# Designing a nanobody against neuronal cell adhesion molecule

The target is a fibronectin type-III domain of human neuronal cell adhesion molecule.

Target sequence: PDKNPTAVEGLGSEPDNLVITWKPLNGFESNGPGLQYKVSWRQKDGDDEWTSVVVANVSKYIVSGTPTFVPYLIKVQALNDMGFAPEPAVVMGHSGED

Starting nanobody, numbered sequentially along the chain: QVQLQESGGGLVQAGGSLRLSCAASGQIDSRYAMGWFRQAPGKEREFVALILGSPGDTYYADSVQGRFTISRDNAETTVYLQMNSLKPEDTAVYYCAANRGLASVLPRLYAYWGQGTQVTVSS

Predicted starting complex, target first:
């Protein structure tokens, strides 16, 4: 695909989670078969390493076991069978409160 | 280097249960994600389940959701796939895969693979 999803957000619904959501690409935006999303997150003040998962046919991923009310950096990159979209923008979110 | 060895495959009647194990050795740490894939004859290798390197995060293919459970031991060197309510359609060679920092429903994104263990579900 030539672009990444918009409206990427990360908010906690429980004290120990981070709910990452995005607006999925439509059929034209996917620009090929096999559309998936590489979802990446890291604690804002942690080390520089990203944790990532590639998932298909969804627009939400829930990270469990997070510390309470911690800021996270988040990015969502589209890919299909032909390759990855350009590097996505990084957004800030945070895990849930007590 | 990471080496993976699957075990626990075999023959089981439909409706039965089976538990697969994947033992990892070598340069493995808490950031490694692990997954299970399966391949039936004449078909492409398909995603079954994954578990991230930190506790608790799991993700399942729709076809196994609610029947299969992936888990990891406390030392994080062995990953299990508990398979319940087995169907003949679950018959396949099951493969364990591992990658550092990235889990995926796509087999091509995993760096390390086991040799596979056969699961056969008779009707």
């Amino acid at each position: 695909p030539d672009k990444n999803p918009t409206a990427v957000e990360g908010l906690g619904s429980e004290p120990d989670n981070l709910v990452i959501t995005w607006k999925p690409l439509n059929g034209f935006e996917s620009n090929g078969p096999g559309l998936q999303y590489k979802v990446s997150w890291r604690q804002k003040d942690g080390d520089d390493e990203w944790t990532s998962v590639v998932v298909a046919n969804v627009s939400k991923y829930i990270v469990s076991g997070t510390p309470t009310f911690v800021p996270y950096l988040i990015k969502v990159q589209a890919l299909n069978d032909m390759g990855f979209a350009p590097e996505p923008a990084v957004v800030m979110g945070h895990s849930g409160e007590d | 280097q990471v080496q993976l060895q699957e075990s626990g495959g075999g023959l089981v009647q439909a409706g039965g249960s089976l538990r697969l194990s994947c033992a990892a050795s070598g340069q493995i740490d808490s950031r490694y994600a692990m997954g299970w894939f399966r391949q039936a004859p004449g078909k492409e290798r398909e995603f079954v389940a994954l578990i991230l390197g930190s506790p608790g995060d799991t993700y399942y293919a729709d076809s196994v959701q609610g029947r299969f459970t992936i888990s990891r031991d406390n030392a994080e060197t062995t990953v299990y796939l508990q398979m319940n309510s087995l169907k003949p359609e679950d018959t396949a060679v099951y493969y364990c895969a591992a990658n550092r920092g990235l889990a995926s429903v796509l087999p091509r994104l995993y760096a390390y693979w086991g040799q596979g263990t056969q699961v056969t579900v008779s009707s």

All structures and binding outcomes here are computed predictions, not measurements.

## CDR3 and its neighbors at the target strand

Assuming the binder acquires R31K, L52M, G101Q and L109Y, the complex is predicted to be far less stable. In the starting design, CDR1's R31 forms salt bridges with target D47 and E49, and CDR2's L52 rests on target W41. In CDR3, G101 shares a backbone hydrogen bond with target S52, and L109 touches target V54. The mutant cannot be placed reliably, so the responsible replacement is unknown. The starting design remains the incumbent, the best design so far.

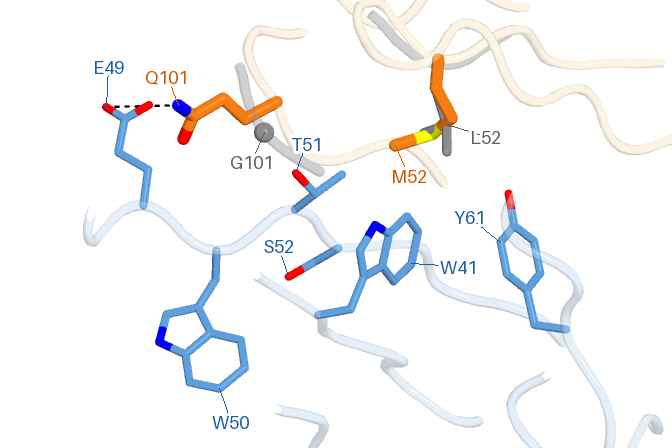
Binder L52M and G101Q near target W41, E49 and S52, with old side chains gray, new ones orange and target residues blue. The close-ups each come from a single predicted structure, whose polar contacts are dashed; a bond that most other predictions lack is treated as absent in the text.

Predicted affinity following R100K and G101T, with the incumbent as reference, decreases. Binder R100 forms a salt bridge with target E49. Lysine keeps the charge but offers fewer hydrogen bonds, while threonine puts a branch beside the backbone that pairs with target S52. Either could matter, but the mutant's pose is uncertain, and it is dropped.

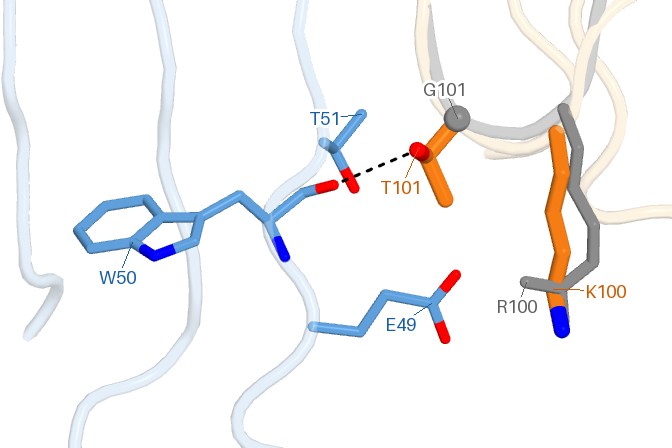
Binder G101T and R100K beside target E49, W50 and T51.

The thing to know about G101N with S104W is that the pair greatly weakens the predicted interaction. Binder S104 lies against target V54, between CDR3 residues that hydrogen-bond to the target backbone. Tryptophan may be too large there, though without a dependable pose its effect cannot be separated from that of the asparagine. Neither is kept.

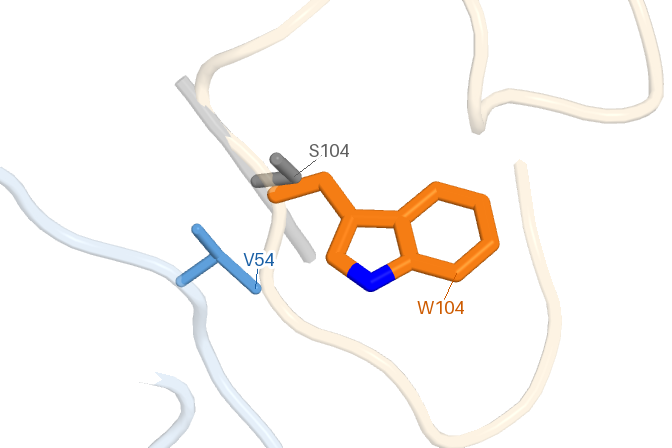
Binder S104W near target V54, with the mutant laid onto the earlier design's pose.

Combining R31K in CDR1 with D57W in CDR2 strongly disfavors modelled binding. Binder D57 touches target V63 and S64 and hydrogen-bonds to S64, including its backbone. Tryptophan cannot accept hydrogen bonds as aspartate does, and lysine may bridge target D47 and E49 less well than arginine. No clear binding mode emerges to test either idea, and the incumbent stays.

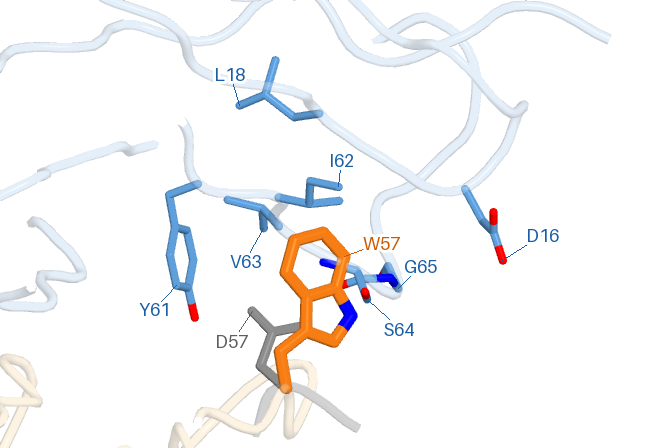
Binder D57W near target Y61, V63 and S64, with the mutant laid onto the earlier design's pose.

## CDR2 and the two ends of the CDR3 contact

With G56R, Y59M, G101L and L109F, the complex is expected to be more stable. Binder F109 keeps the contact with target V54 and also reaches L79 and F84, a hydrophobic patch suited to an aromatic ring. L101 preserves the backbone bond to target S52 and adds contact with E49. M59 covers target V55 as tyrosine did, and R56, like the glycine before it, has no consistent partner.

Elsewhere, binder L102 shifts from target V53 to V54, L50 loses its hold on V53, and R31 no longer lies against target E49. The added nonpolar contact plausibly explains the gain, but no single replacement can be credited. All four enter the new incumbent.

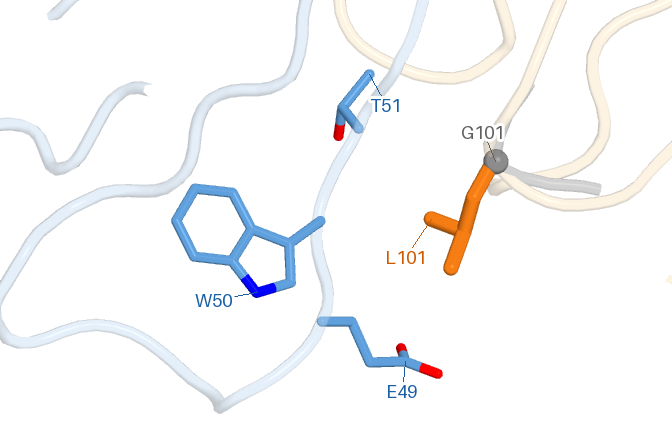
Binder G101L beside target E49, W50 and T51.

Relative to this incumbent, computed affinity after M59Y and S104T falls sharply. Binder M59 contacts target V55, and S104 contacts V54. Tyrosine served at position 59 in the starting design, which casts some suspicion on the branched threonine, although the surroundings have since changed. The mutant has no trustworthy pose and is discarded.

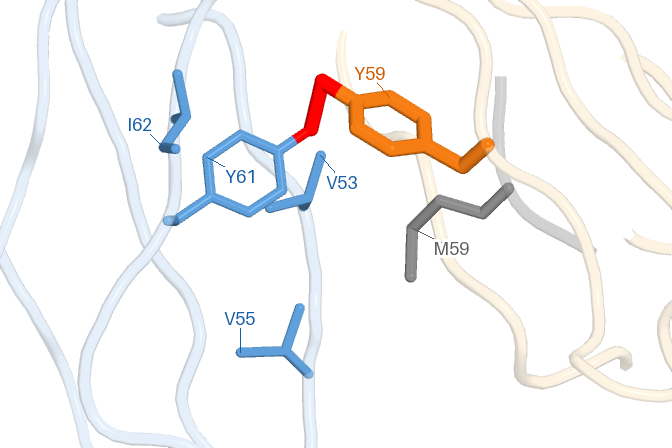
Binder M59Y near target V53, V55 and Y61.

The pair D57L and R100Y is predicted to weaken the interaction greatly. In the incumbent, binder D57 hydrogen-bonds to target Y61 and S64, and R100 pairs with target E49. Leucine cannot make those side-chain bonds, and tyrosine has no positive charge. Losing both polar anchors may be why the model cannot settle on a pose. The incumbent stands.

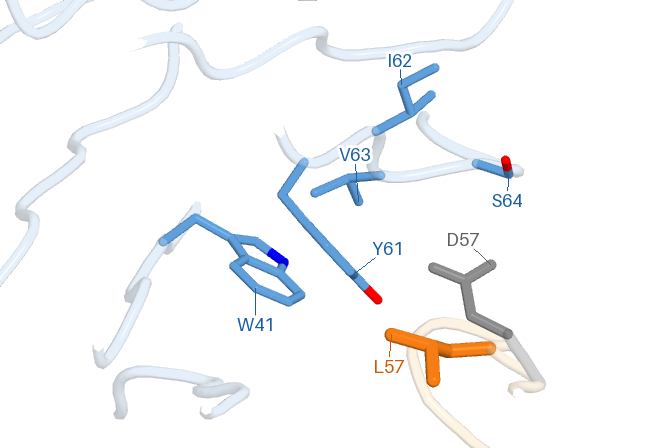
Binder D57L near target Y61, V63 and S64.

## Around target W41, E49 and S52

Introducing L52M and L101Y heavily disfavors predicted binding. Binder L52 sits against target W41, and L101 against E49. Methionine is more flexible than leucine and tyrosine is bulkier, so either might fit less well. The mutant's placement is too uncertain to say which, and both leucines stay.

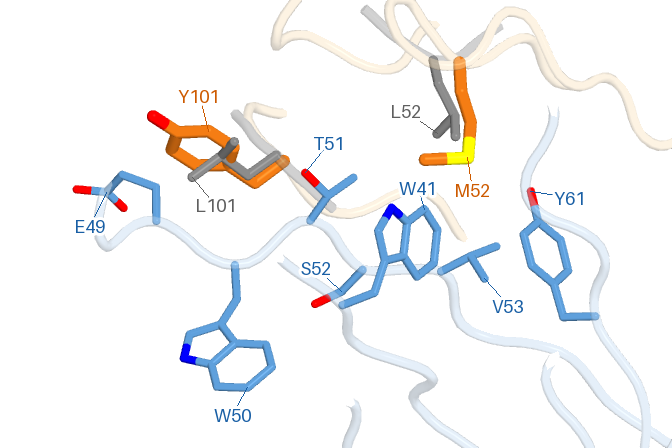
Binder L101Y and L52M near target W41, E49 and S52.

If the binder instead takes L101Y with A103V, the modelled complex is much less stable. Binder A103 makes backbone hydrogen bonds with target S52 and V54, extending the pairing begun by L101. Larger side chains at both positions could hinder that close approach, but no reliable structure shows it. The mutant is set aside.

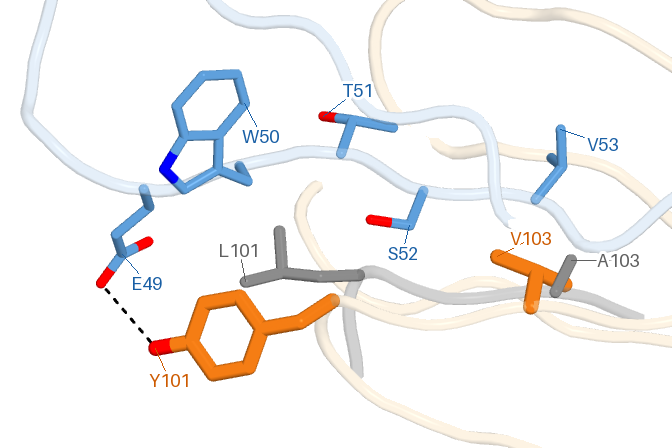
Binder L101Y and A103V along target E49 through V53.

Expected affinity following R100P and L101F drops far below the incumbent's. Proline removes the charge that binder R100 offers target E49 and constrains the backbone just before it pairs with target S52. Phenylalanine adds a rigid ring next door. The pose is unresolved, so these remain possible causes only, and neither replacement is retained.

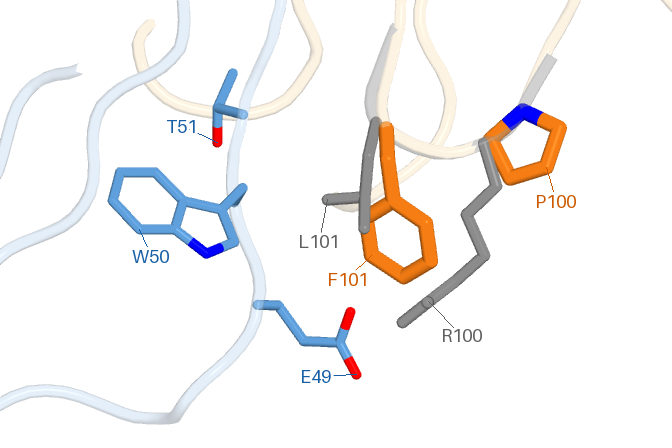
Binder R100P and L101F beside target E49, W50 and T51.

Together, R100S and L102S greatly weaken the computed interaction. Besides giving up the salt bridge to target E49, the mutant loses the side chain of binder L102, which lies across target K38, S52 and V54. Serine is probably too short and polar for either role. No convincing pose results, and the incumbent is unchanged.

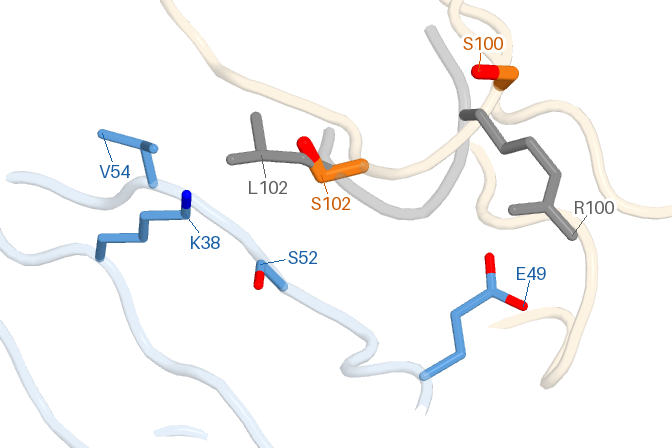
Binder R100S and L102S near target K38, E49, S52 and V54.

## Along the paired backbones

The combination of D57N, L101D, S104A and L106A disfavors predicted binding. Binder D101 keeps the backbone bond to target S52 but brings a negative charge close to E49. A106 only grazes target Q36, where leucine made firm contact. The other replacements look milder: N57 hydrogen-bonds to the backbone of target I62 and S64, in place of the earlier bonds to Y61 and S64, and A104 still meets V54. Binder R31 also regains close contact with target E49. Charge repulsion and the lost Q36 contact are the likeliest costs, and the mutant is not carried forward.

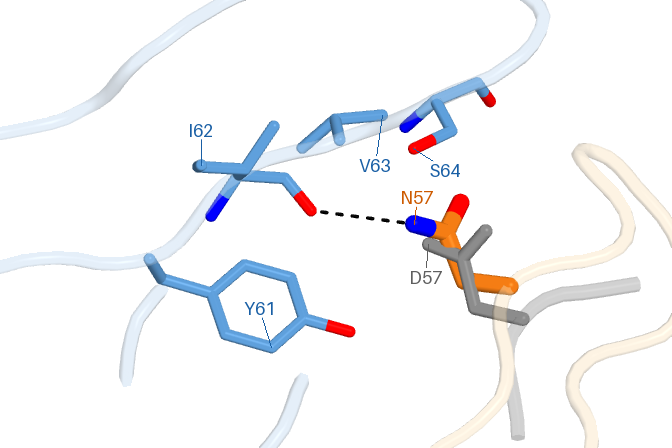
Binder D57N beside target Y61, I62, V63 and S64.

Assuming the binder acquires A103S and S104Q, the predicted complex becomes far less stable. Binder A103 bonds to the backbone of target S52 and V54, and S104 nestles against V54. Both replacements add size, and the serine adds polarity, which may suit this valine-rich strand poorly. The model gives no firm placement to confirm that, and the incumbent holds.

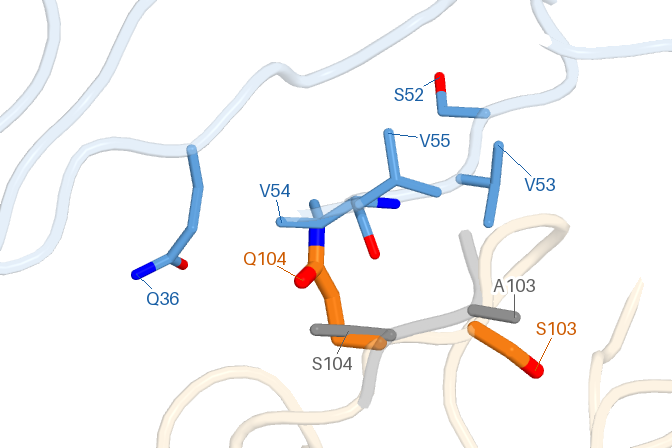
Binder A103S and S104Q near target S52 through V55, with the mutant laid onto the earlier design's pose.

Predicted affinity following L101G and A103G is roughly maintained. The binder's glycines keep the backbone bonds to target S52 and V54. The leucine's contact with target E49 disappears, while binder R31 settles against E49 and binder P55 against target W41. This suggests that the backbone matters more than the side chains at these two positions. With no clear gain, the incumbent keeps L101 and A103.

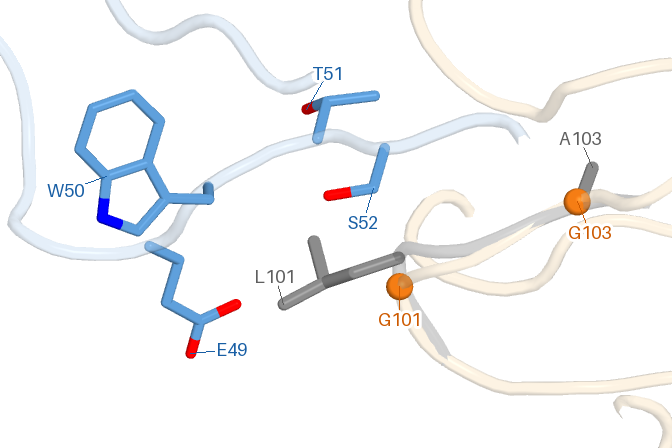
Binder L101G and A103G beside target E49, T51 and S52.

The thing to know about S54Y with L102N is that the modelled interaction becomes much weaker. Binder S54, in CDR2, only brushes target T51, whereas L102 spans target K38, S52 and V54. As with the earlier serine, a polar residue at 102 may give up useful nonpolar contact. The tyrosine could also interfere, and the pose is indeterminate. Both are dropped.

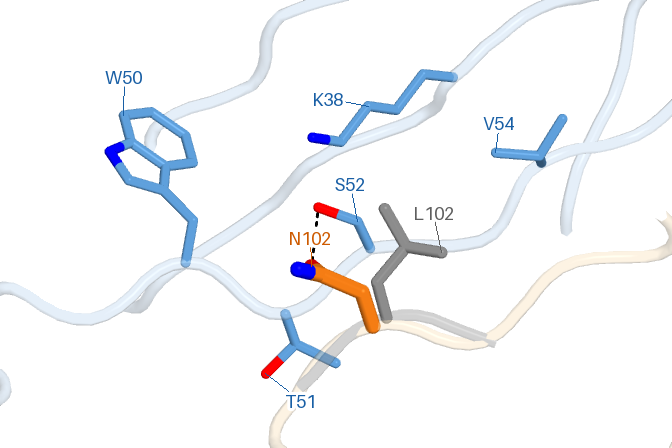
Binder L102N near target K38, S52 and V54.

## Target Q36 and the surface facing CDR2

Placing L101Q, L102P, S104R and R108Y within CDR3 strongly disfavors computed binding. Binder R108 merely skims target Q36, L79, N80 and D81, but the other three lie in the segment running along target S52 to V54. Proline could distort that backbone, and arginine is large for the site against V54. No credible pose distinguishes these effects, so the incumbent remains.

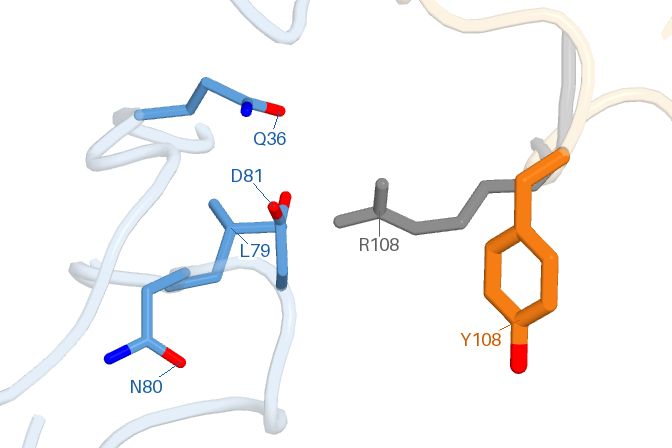
Binder R108Y near target Q36, L79, N80 and D81, with the mutant laid onto the earlier design's pose.

With S54D and L106I, the complex is predicted to be far more stable. Binder I106 contacts target Q36 as leucine did, and D54 trades a faint contact with target T51 for equally faint ones with S64 and G65. Binder V105 gains contact with target V55, while D57 loses a hydrogen bond to target S64 and L102 loses contact with V54. These small shifts do not explain so large a gain. Both replacements pass into the new incumbent.

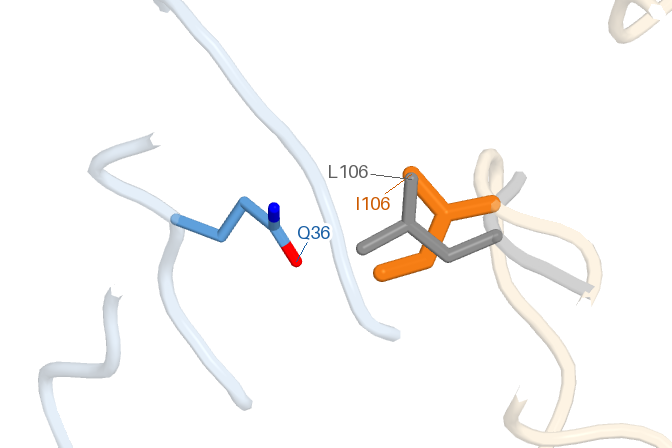
Binder L106I beside target Q36.

Computed affinity following L50F and D54S, with that incumbent as reference, increases. In CDR2, binder L50 hardly reaches target V53, whereas the larger F50 rests on it. Binder L52 now meets V53 too, and D57 gains contact with target V63 and a hydrogen bond to the S64 backbone. The restored binder S54 remains peripheral, near target S64. Better coverage of V53 is a plausible cause, though the two replacements are not separated. This mutant becomes the incumbent.

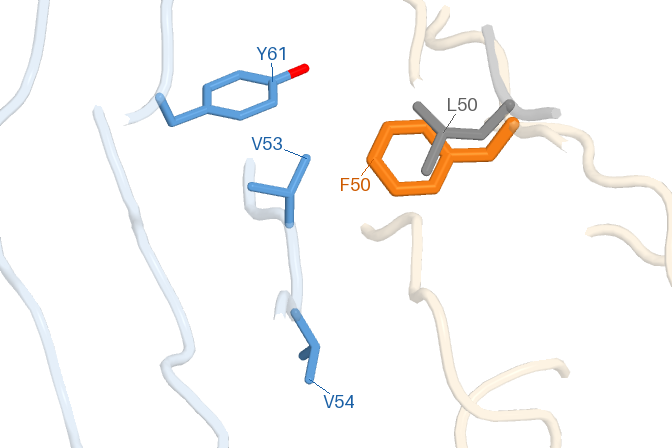
Binder L50F near target V53, V54 and Y61.

## The resulting complex

The best design overall carries L50F, G56R, Y59M, G101L, L106I and L109F. It is predicted to bind far better than the starting design, and its interface is modelled with confidence. In this complex, binder R56 forms a salt bridge with target D16.

Final sequence: QVQLQESGGGLVQAGGSLRLSCAASGQIDSRYAMGWFRQAPGKEREFVAFILGSPRDTMYADSVQGRFTISRDNAETTVYLQMNSLKPEDTAVYYCAANRLLASVIPRFYAYWGQGTQVTVSS

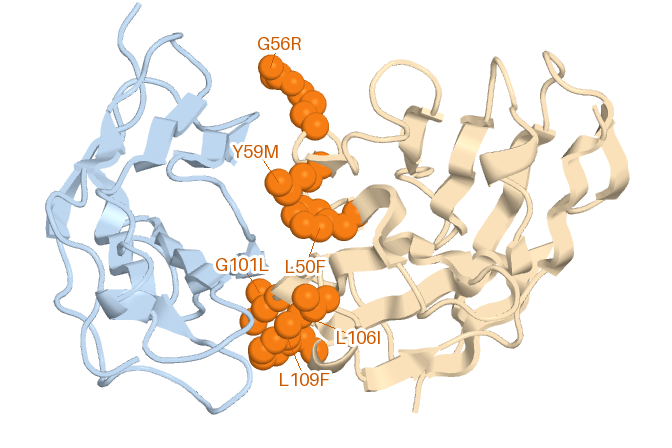
The whole final complex, with the target pale blue, the binder pale orange and side chains that differ from the start as orange spheres.

## What the target wants from a binder

The predictions favor a CDR3 whose backbone pairs with target S52 and V54 through binder positions 101, 103 and 105. Leucine or glycine fits at 101, alanine or glycine at 103, and a small residue such as serine at 104.

Around that pairing, they favor hydrophobic side chains: binder F50 and L52 over target V53 and W41, M59 and V105 over V55, L102 across K38 and V54, I106 against Q36, and F109 on the patch of V54, L79 and F84. At the polar edges, they favor binder arginines at 31 and 100 facing target D47 and E49, another at 56 facing D16, and a hydrogen-bonding residue such as aspartate at 57 facing S64.

The predictions argue against negative charge near target E49, loss of binder R100, aromatic rings at 101, polar residues or proline at 102, larger side chains at 103 or 104, and trimming 106 to alanine. Every mutant combines several replacements, so these preferences are inferences from combinations.